Nanobody substitutions at the interface with UPF0225 protein ARTSIC4J27_4528

The target was the bacterial UPF0225 protein ARTSIC4J27_4528.

Target sequence: MVEDTESRNCMCLSGEQYRMCCGRFHSGSAEAATAEQLMRSRYSAFVLLDESYLLRTWHPSEAPKHLDLDPGMEWRRLDIVSTGRGGPLDVQGTVEFKAYFRQGGDRGVLHEVSRFVREHGRWFYLDGKIMA

Starting nanobody, numbered sequentially along the chain: EVQLVESGGGVVQPGGSLRLSCAASGFTSDNVYDEWVRQAPGKGPEWVSSINWDGSIILYADSVKGRFTISRDNSKNTLYLQMNSLRPEDTALYYCARGVLRGLVITYDSDDYSSQGTLVTVSS

Predicted structure:
Amino acid sequence: MVEDTESRNCMCLSGEQYRMCCGRFHSGSAEAATAEQLMRSRYSAFVLLDESYLLRTWHPSEAPKHLDLDPGMEWRRLDIVSTGRGGPLDVQGTVEFKAYFRQGGDRGVLHEVSRFVREHGRWFYLDGKIMA
Amino acid sequence: EVQLVESGGGVVQPGGSLRLSCAASGFTSDNVYDEWVRQAPGKGPEWVSSINWDGSIILYADSVKGRFTISRDNSKNTLYLQMNSLRPEDTALYYCARGVLRGLVITYDSDDYSSQGTLVTVSS
Repeated sequence: MVEDTESRNCMCLSGEQYRMCCGRFHSGSAEAATAEQLMRSRYSAFVLLDESYLLRTWHPSEAPKHLDLDPGMEWRRLDIVSTGRGGPLDVQGTVEFKAYFRQGGDRGVLHEVSRFVREHGRWFYLDGKIMA
Repeated sequence: EVQLVESGGGVVQPGGSLRLSCAASGFTSDNVYDEWVRQAPGKGPEWVSSINWDGSIILYADSVKGRFTISRDNSKNTLYLQMNSLRPEDTALYYCARGVLRGLVITYDSDDYSSQGTLVTVSS
């Protein structure tokens, strides 16, 4: 059964409906203007298992050839801890976040500082460092 | 290229214990995400447990939680699964897999369950 994602609250917890928030980036009707917006949109894409969005927003130098996302991995919450640069006039940025998930009935937290680069007017995820 | 070699399987009575090892060689980094997976006769693969490089992420399937403990020794690039209170339904071929954490994605090269596994048989 397909849930109506267009009318639900956005998974990134912005307080907006999905269609007015990350859905704009997923559909391609808008481009993320900041590294934080891109980070939030990629988080929402993980929740939706949207592999094509994840791959096209991954910098080509680091992108895997394909993704095999596990539908059993359930993303529950995203906390943005801090950001470094990544604004509308920047070409580099970092986003520190904690993403909470469940896998096989258990819970995990991914704590990462992700790097982003802007090329040809578009933000891309580059890589990241896992924090302890 | 990563090579993974499992060992420590065998035949054990219900309630018994075994410790599995997975020796990795080749690629390693602080963003690896290693898993134990098992496949019972006539069934599909079942995820058992996961651990990242520094142990800050450790997860278990409900069916093994409280009985199994995943761990690693990074100086030996070796992954372990301590299995206690074994039950007949734990009978399976156990193998390890190495993934890579890249942002919110845990990626595996396609075909990267590169091991033959180690057989665990729990029977009275």

All structures and effects on binding described here were computed, and none has been checked by experiment.

Design 1. Glu35Asn was predicted to impair binding relative to the starting nanobody. Binder Glu35 had only grazed target Gln103, and with asparagine the complex could not be modeled reliably, so the contacts did not explain the loss. The starting sequence remained the current lead.

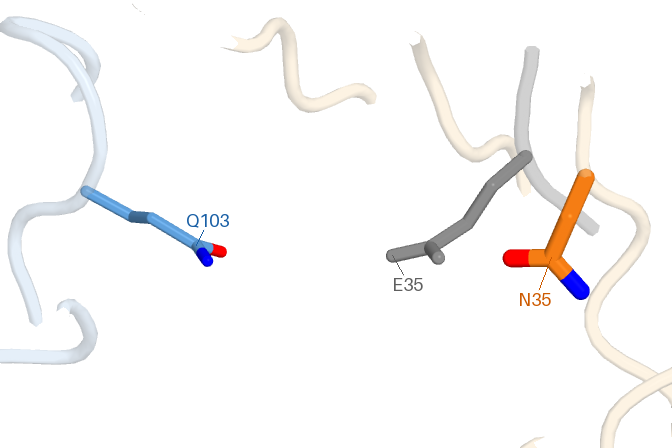
Glu35Asn near target Gln103, with the old side chain in gray, the new one in orange and the target residue in blue. Here and below, any dashes link polar atoms that lie close in one sampled model; the text counts only contacts that most of the models share.

Design 2. With Leu104Met, predicted affinity was higher. The binder's leucine had occupied a largely aromatic pocket formed by target Tyr43, Phe46, Trp75, Phe97 and Leu110. Methionine kept these partners and also reached target Ala99, probably because its longer, unbranched side chain could thread farther between the rings. This design became the current lead.

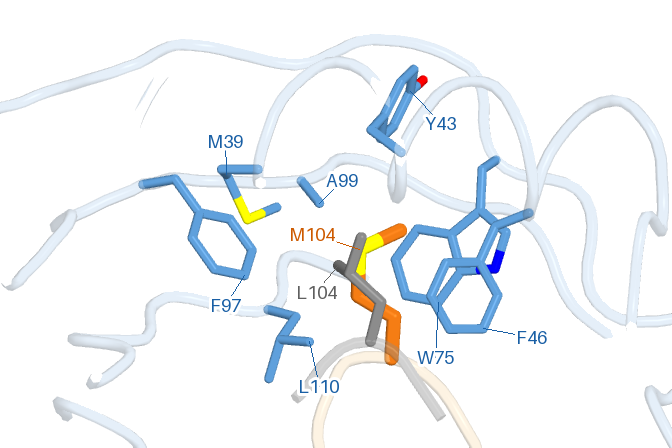
Leu104Met among target Tyr43, Phe46, Trp75, Phe97, Ala99 and Leu110.

Design 3. Tyr33Phe was predicted to be severely damaging. Binder Tyr33 had formed a hydrogen bond with target Gln103, and the phenylalanine variant gave no dependable binding geometry. Since the two residues differ only by a hydroxyl, that bond may have helped to position the nanobody. Tyrosine was kept.

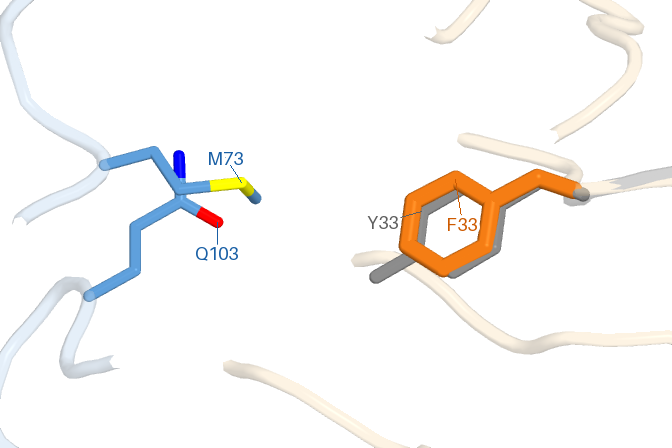
Tyr33Phe beside target Met73 and Gln103.

Design 4. Arg102Lys was predicted to be tolerated, with essentially no change in binding. Both side chains formed a salt bridge with Glu62, in a target loop, and a hydrogen bond to its backbone. Either long, positively charged residue apparently served, and the current lead retained arginine.

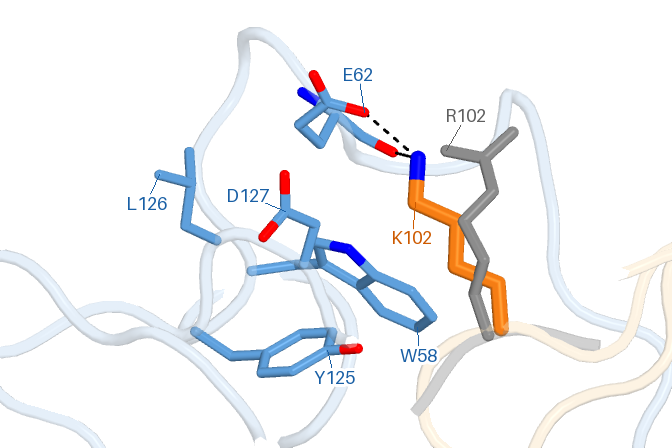
Arg102Lys with target Trp58, Glu62, Tyr125 and Asp127.

Design 5. Gly103Gln was predicted to boost binding. The binder's glycine had offered only a backbone hydrogen bond to target Tyr125. Glutamine lay against target Met39, Phe46 and Tyr125 and hydrogen-bonded to target Arg42 and Ser114, while its backbone bonded to target Glu112. Its methylene groups and terminal amide seemed well matched to this partly nonpolar, partly polar site. Binder Asn31, Leu101 and Arg102 also gained contacts with target Gly128, Leu110 and Trp58, respectively. The substitution joined Leu104Met in the current lead.

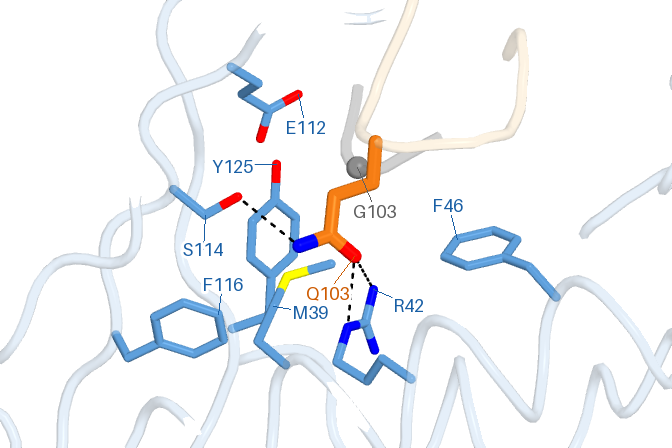
Gly103Gln surrounded by target Met39, Arg42, Phe46, Glu112, Ser114 and Tyr125.

Design 6. Ile57Phe lowered predicted affinity and was set aside. Binder Ile57 had lightly brushed target Phe101, Val109 and Leu110, whereas phenylalanine rested against target Met73 and Phe101. However, binder Trp47 lost its packing against target Gln103, and the backbones of binder Tyr60 and Asp62 lost hydrogen bonds to target Asp106 and Gly104. Making room for the ring may have eased the nanobody away from this target loop.

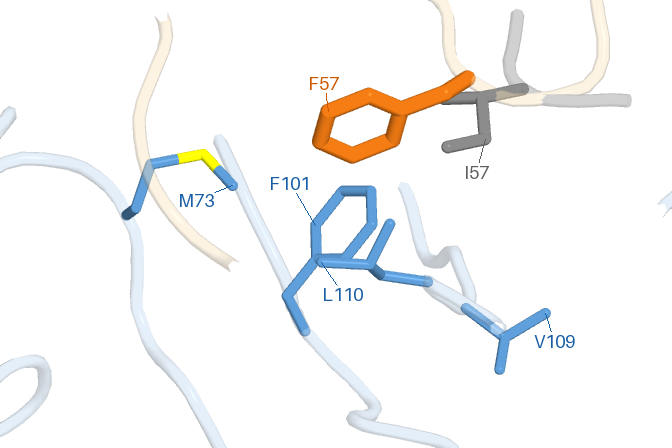
Ile57Phe near target Met73, Phe101, Val109 and Leu110.

Design 7. Leu59Lys was predicted to diminish binding. The binder's leucine had packed against target Phe101 and Asp106. Lysine hydrogen-bonded to target Gln103 instead, without pairing with the aspartate. Despite gains at binder Asn31 and Arg102, binder Trp47, Tyr60 and Asp62 lost the same contacts as in design 6. Nonpolar packing at position 59 seemed to support its neighbors, and leucine stayed.

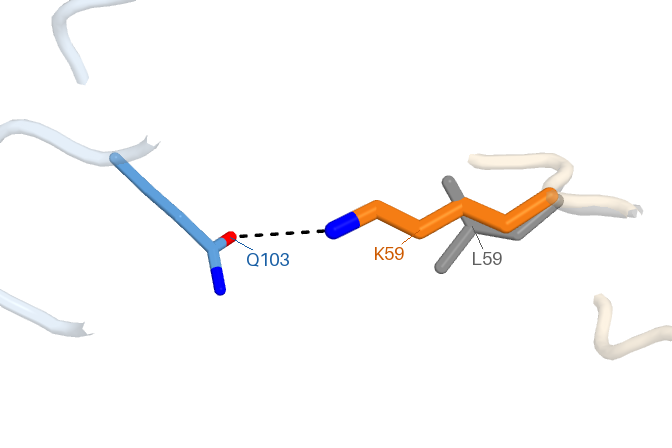
Leu59Lys and target Gln103, with the previous binder superimposed on the new pose.

Design 8. For Met104Tyr, predicted affinity was much lower. Tyrosine kept most of methionine's pocket contacts, exchanging target Leu110 for Met39, and binder Arg102 gained a salt bridge to target Glu62. Yet binder Asn31, Asp62 and Lys65 lost hydrogen bonds to the target backbone. The rigid, hydroxyl-bearing ring may have entered the pocket at the expense of the fit elsewhere. Methionine was retained.

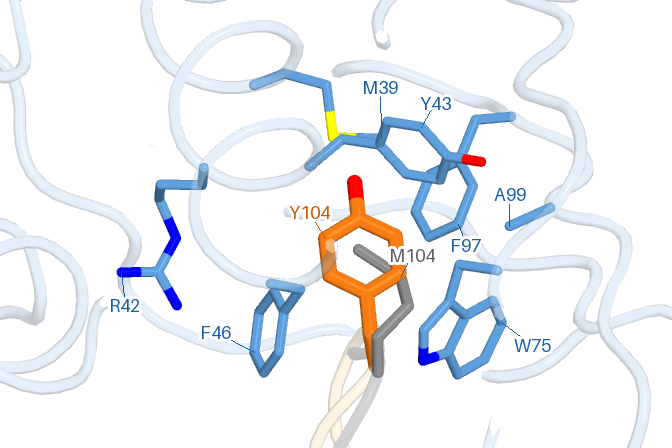
Met104Tyr among target Met39, Tyr43, Phe46, Trp75, Phe97 and Ala99.

Design 9. Leu59Asn was predicted to be damaging and was not carried forward. Where leucine had met target Phe101 and Asp106, asparagine found no lasting partner, and binder Trp47, Tyr60 and Asp62 again lost contacts. Because asparagine roughly resembles leucine in shape, the result suggested that hydrophobic character mattered here.

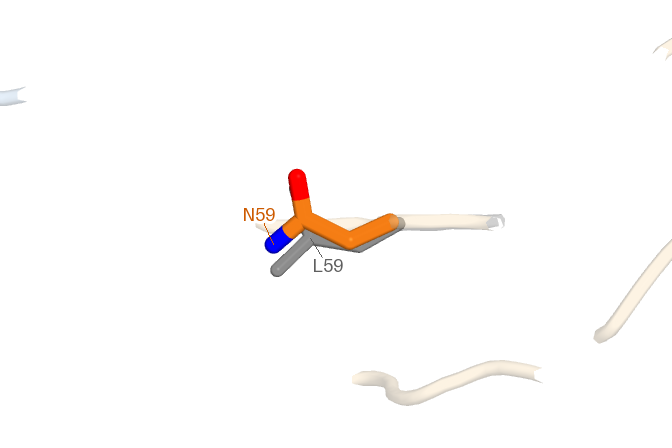
Leu59Asn, with the previous binder overlaid on the new pose and no target residue near enough to show.

Design 10. Asp54Asn was predicted to improve binding. Binder Asp54 had made only glancing contact with target Ala132, the last residue of the sequence, whereas asparagine hydrogen-bonded to the backbone of target Met131. An amide can donate a hydrogen bond that a carboxylate cannot, which plausibly explained the gain. Binder Ser56 and Leu59 added packing against target Ala132 and Arg107, although binder Gln103 and Val105 lost contact with target Glu112 and Trp58. This design became the current lead.

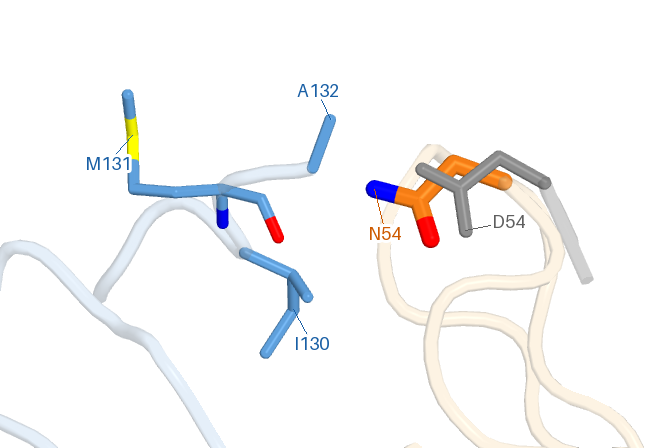
Asp54Asn beside target Ile130, Met131 and Ala132.

Design 11. Asp30Glu left predicted affinity about the same. Binder Asp30 had scarcely reached target Ile130, and glutamate made no persistent contact. Lengthening an acidic side chain at the rim of the interface seemed to matter little, and aspartate remained.

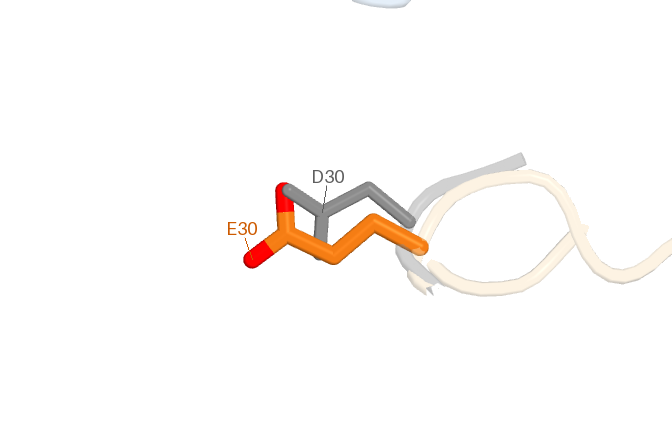
Asp30Glu, with no target residue close enough to appear.

Design 12. Thr107Arg was predicted to impair binding greatly and was dropped. Neither residue engaged the target consistently, yet binder Trp47, Ser56 and Leu59 lost their packing against target Gln103, Ala132 and Asp106. The larger, charged side chain may have altered the binder's long loop, but direct contacts offered no explanation.

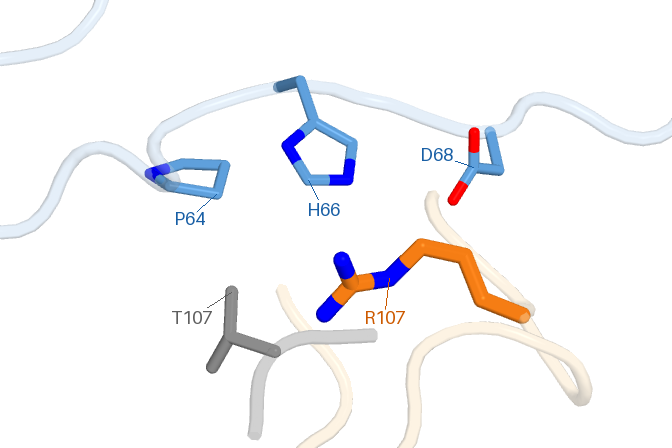
Thr107Arg near target Pro64, His66 and Asp68, with the previous binder superimposed on the new pose.

Design 13. Met104Arg sharply lowered predicted affinity. Methionine had filled the aromatic pocket while its backbone hydrogen-bonded to target Trp75, but the arginine variant could not be placed on the target with confidence. The cost of burying a charge among nonpolar residues was a likely cause. The current lead was unchanged.

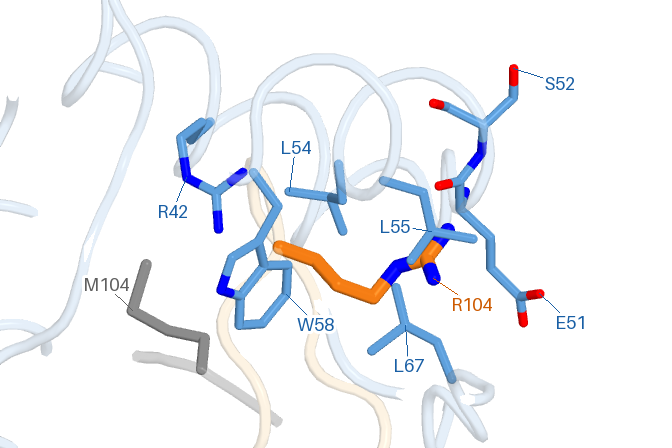
Met104Arg, with the variant overlaid on the earlier design's pose, near target Arg42, Leu54, Leu55, Trp58 and Leu67.

Design 14. Asp30Trp was predicted to diminish binding markedly. Unlike the peripheral aspartate, tryptophan pressed against target Phe101, Leu110 and Ile130 and hydrogen-bonded to the backbone of target Val109. The nanobody shifted, gaining contacts through its Thr28, Val32 and Tyr33 but losing packing at its Trp47, Ser56 and Leu59. The indole appeared to draw it into a less favorable orientation, and the substitution was not kept.

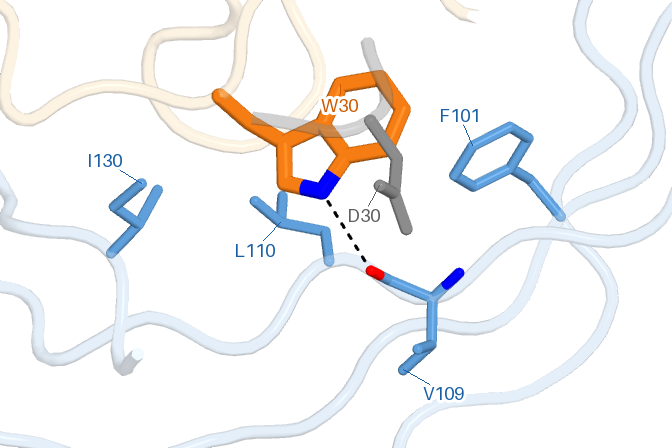
Asp30Trp with target Phe101, Val109, Leu110 and Ile130, showing the previous binder aligned to the new pose.

Design 15. Ser50Tyr was predicted to be highly damaging. The binder's serine had just reached target Gln103, and the much larger tyrosine merely skimmed target Met73. Binder Arg102 and Gln103 gained polar contacts, but binder Trp47, Ser56 and Leu59 lost packing. There was probably too little room for a ring here, and serine was retained.

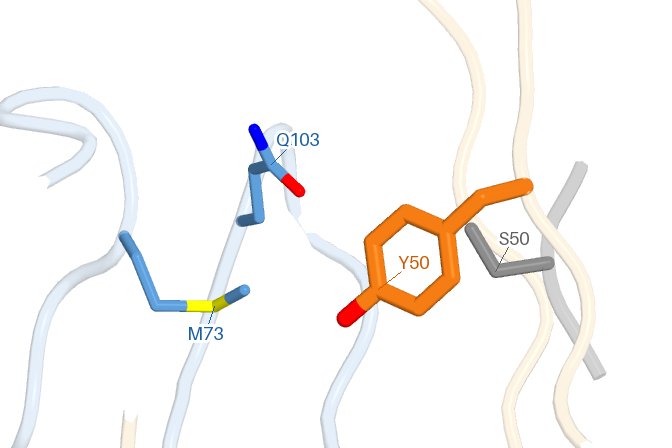
Ser50Tyr near target Met73 and Gln103.

Design 16. With Leu59Glu, predicted affinity fell far below that of the current lead. Leucine had contacted target Phe101, Gln103, Asp106 and Arg107, whereas glutamate made only a hydrogen bond to target Gln103. Binder Trp47, Ser56 and Tyr60 lost contacts, though binder Gln103 and Val105 regained some. As with lysine and asparagine, lost nonpolar packing was the likely problem, perhaps compounded by repulsion from target Asp106. Leucine was kept.

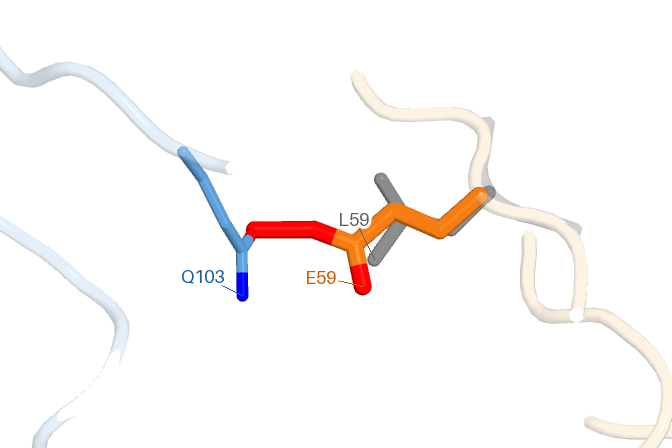
Leu59Glu and target Gln103, with the previous binder overlaid on the new pose.

Design 17. Ile106Val was predicted to be tolerated but brought no advantage, so it was not adopted. Binder Ile106 had leaned on target Met73, a contact that the shorter valine did not sustain. That interaction apparently contributed little.

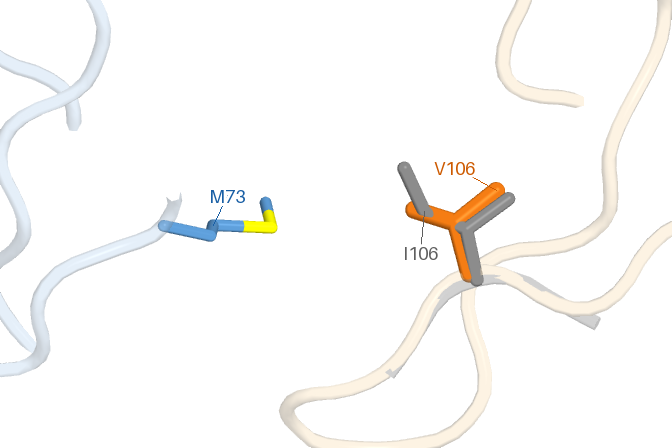
Ile106Val beside target Met73.

The best design overall was design 10, Asp54Asn/Gly103Gln/Leu104Met. Its predicted affinity was much higher than that of the starting nanobody, and its interface was modeled with confidence.

Final sequence: EVQLVESGGGVVQPGGSLRLSCAASGFTSDNVYDEWVRQAPGKGPEWVSSINWNGSIILYADSVKGRFTISRDNSKNTLYLQMNSLRPEDTALYYCARGVLRQMVITYDSDDYSSQGTLVTVSS

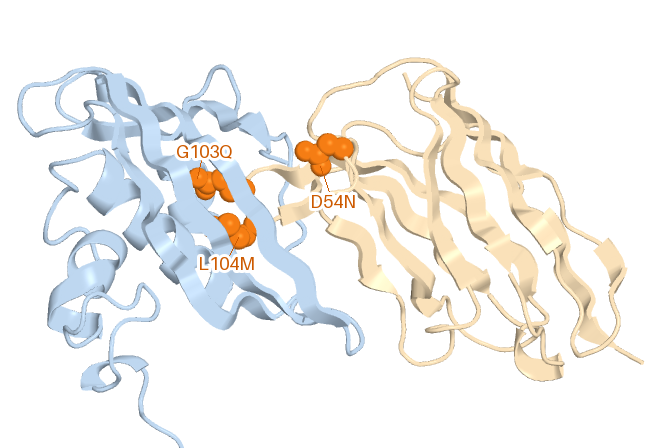
The final complex, with the target in pale blue, the binder in pale orange and the side chains of Asp54Asn/Gly103Gln/Leu104Met as orange spheres.

Against this target, the predictions favored a flexible, nonpolar methionine at binder position 104 for the aromatic pocket, next to a glutamine at 103 that could both pack and hydrogen-bond. They also favored asparagine at 54 for the backbone of target Met131, the tyrosine hydroxyl at 33 for target Gln103, and leucine at 59 for the surface around target Phe101 and Asp106. Arginine and lysine at 102 suited target Glu62 about equally, and conservative changes at binder positions 30 and 106 were tolerated.

The predictions disfavored tyrosine or arginine at binder position 104, polar or charged residues at 59, aromatic bulk at 30, 50 or 57, asparagine at 35 and arginine at 107. New local contacts generally did not compensate for disturbing the binder's hold on the target segment from Gln103 to Asp106.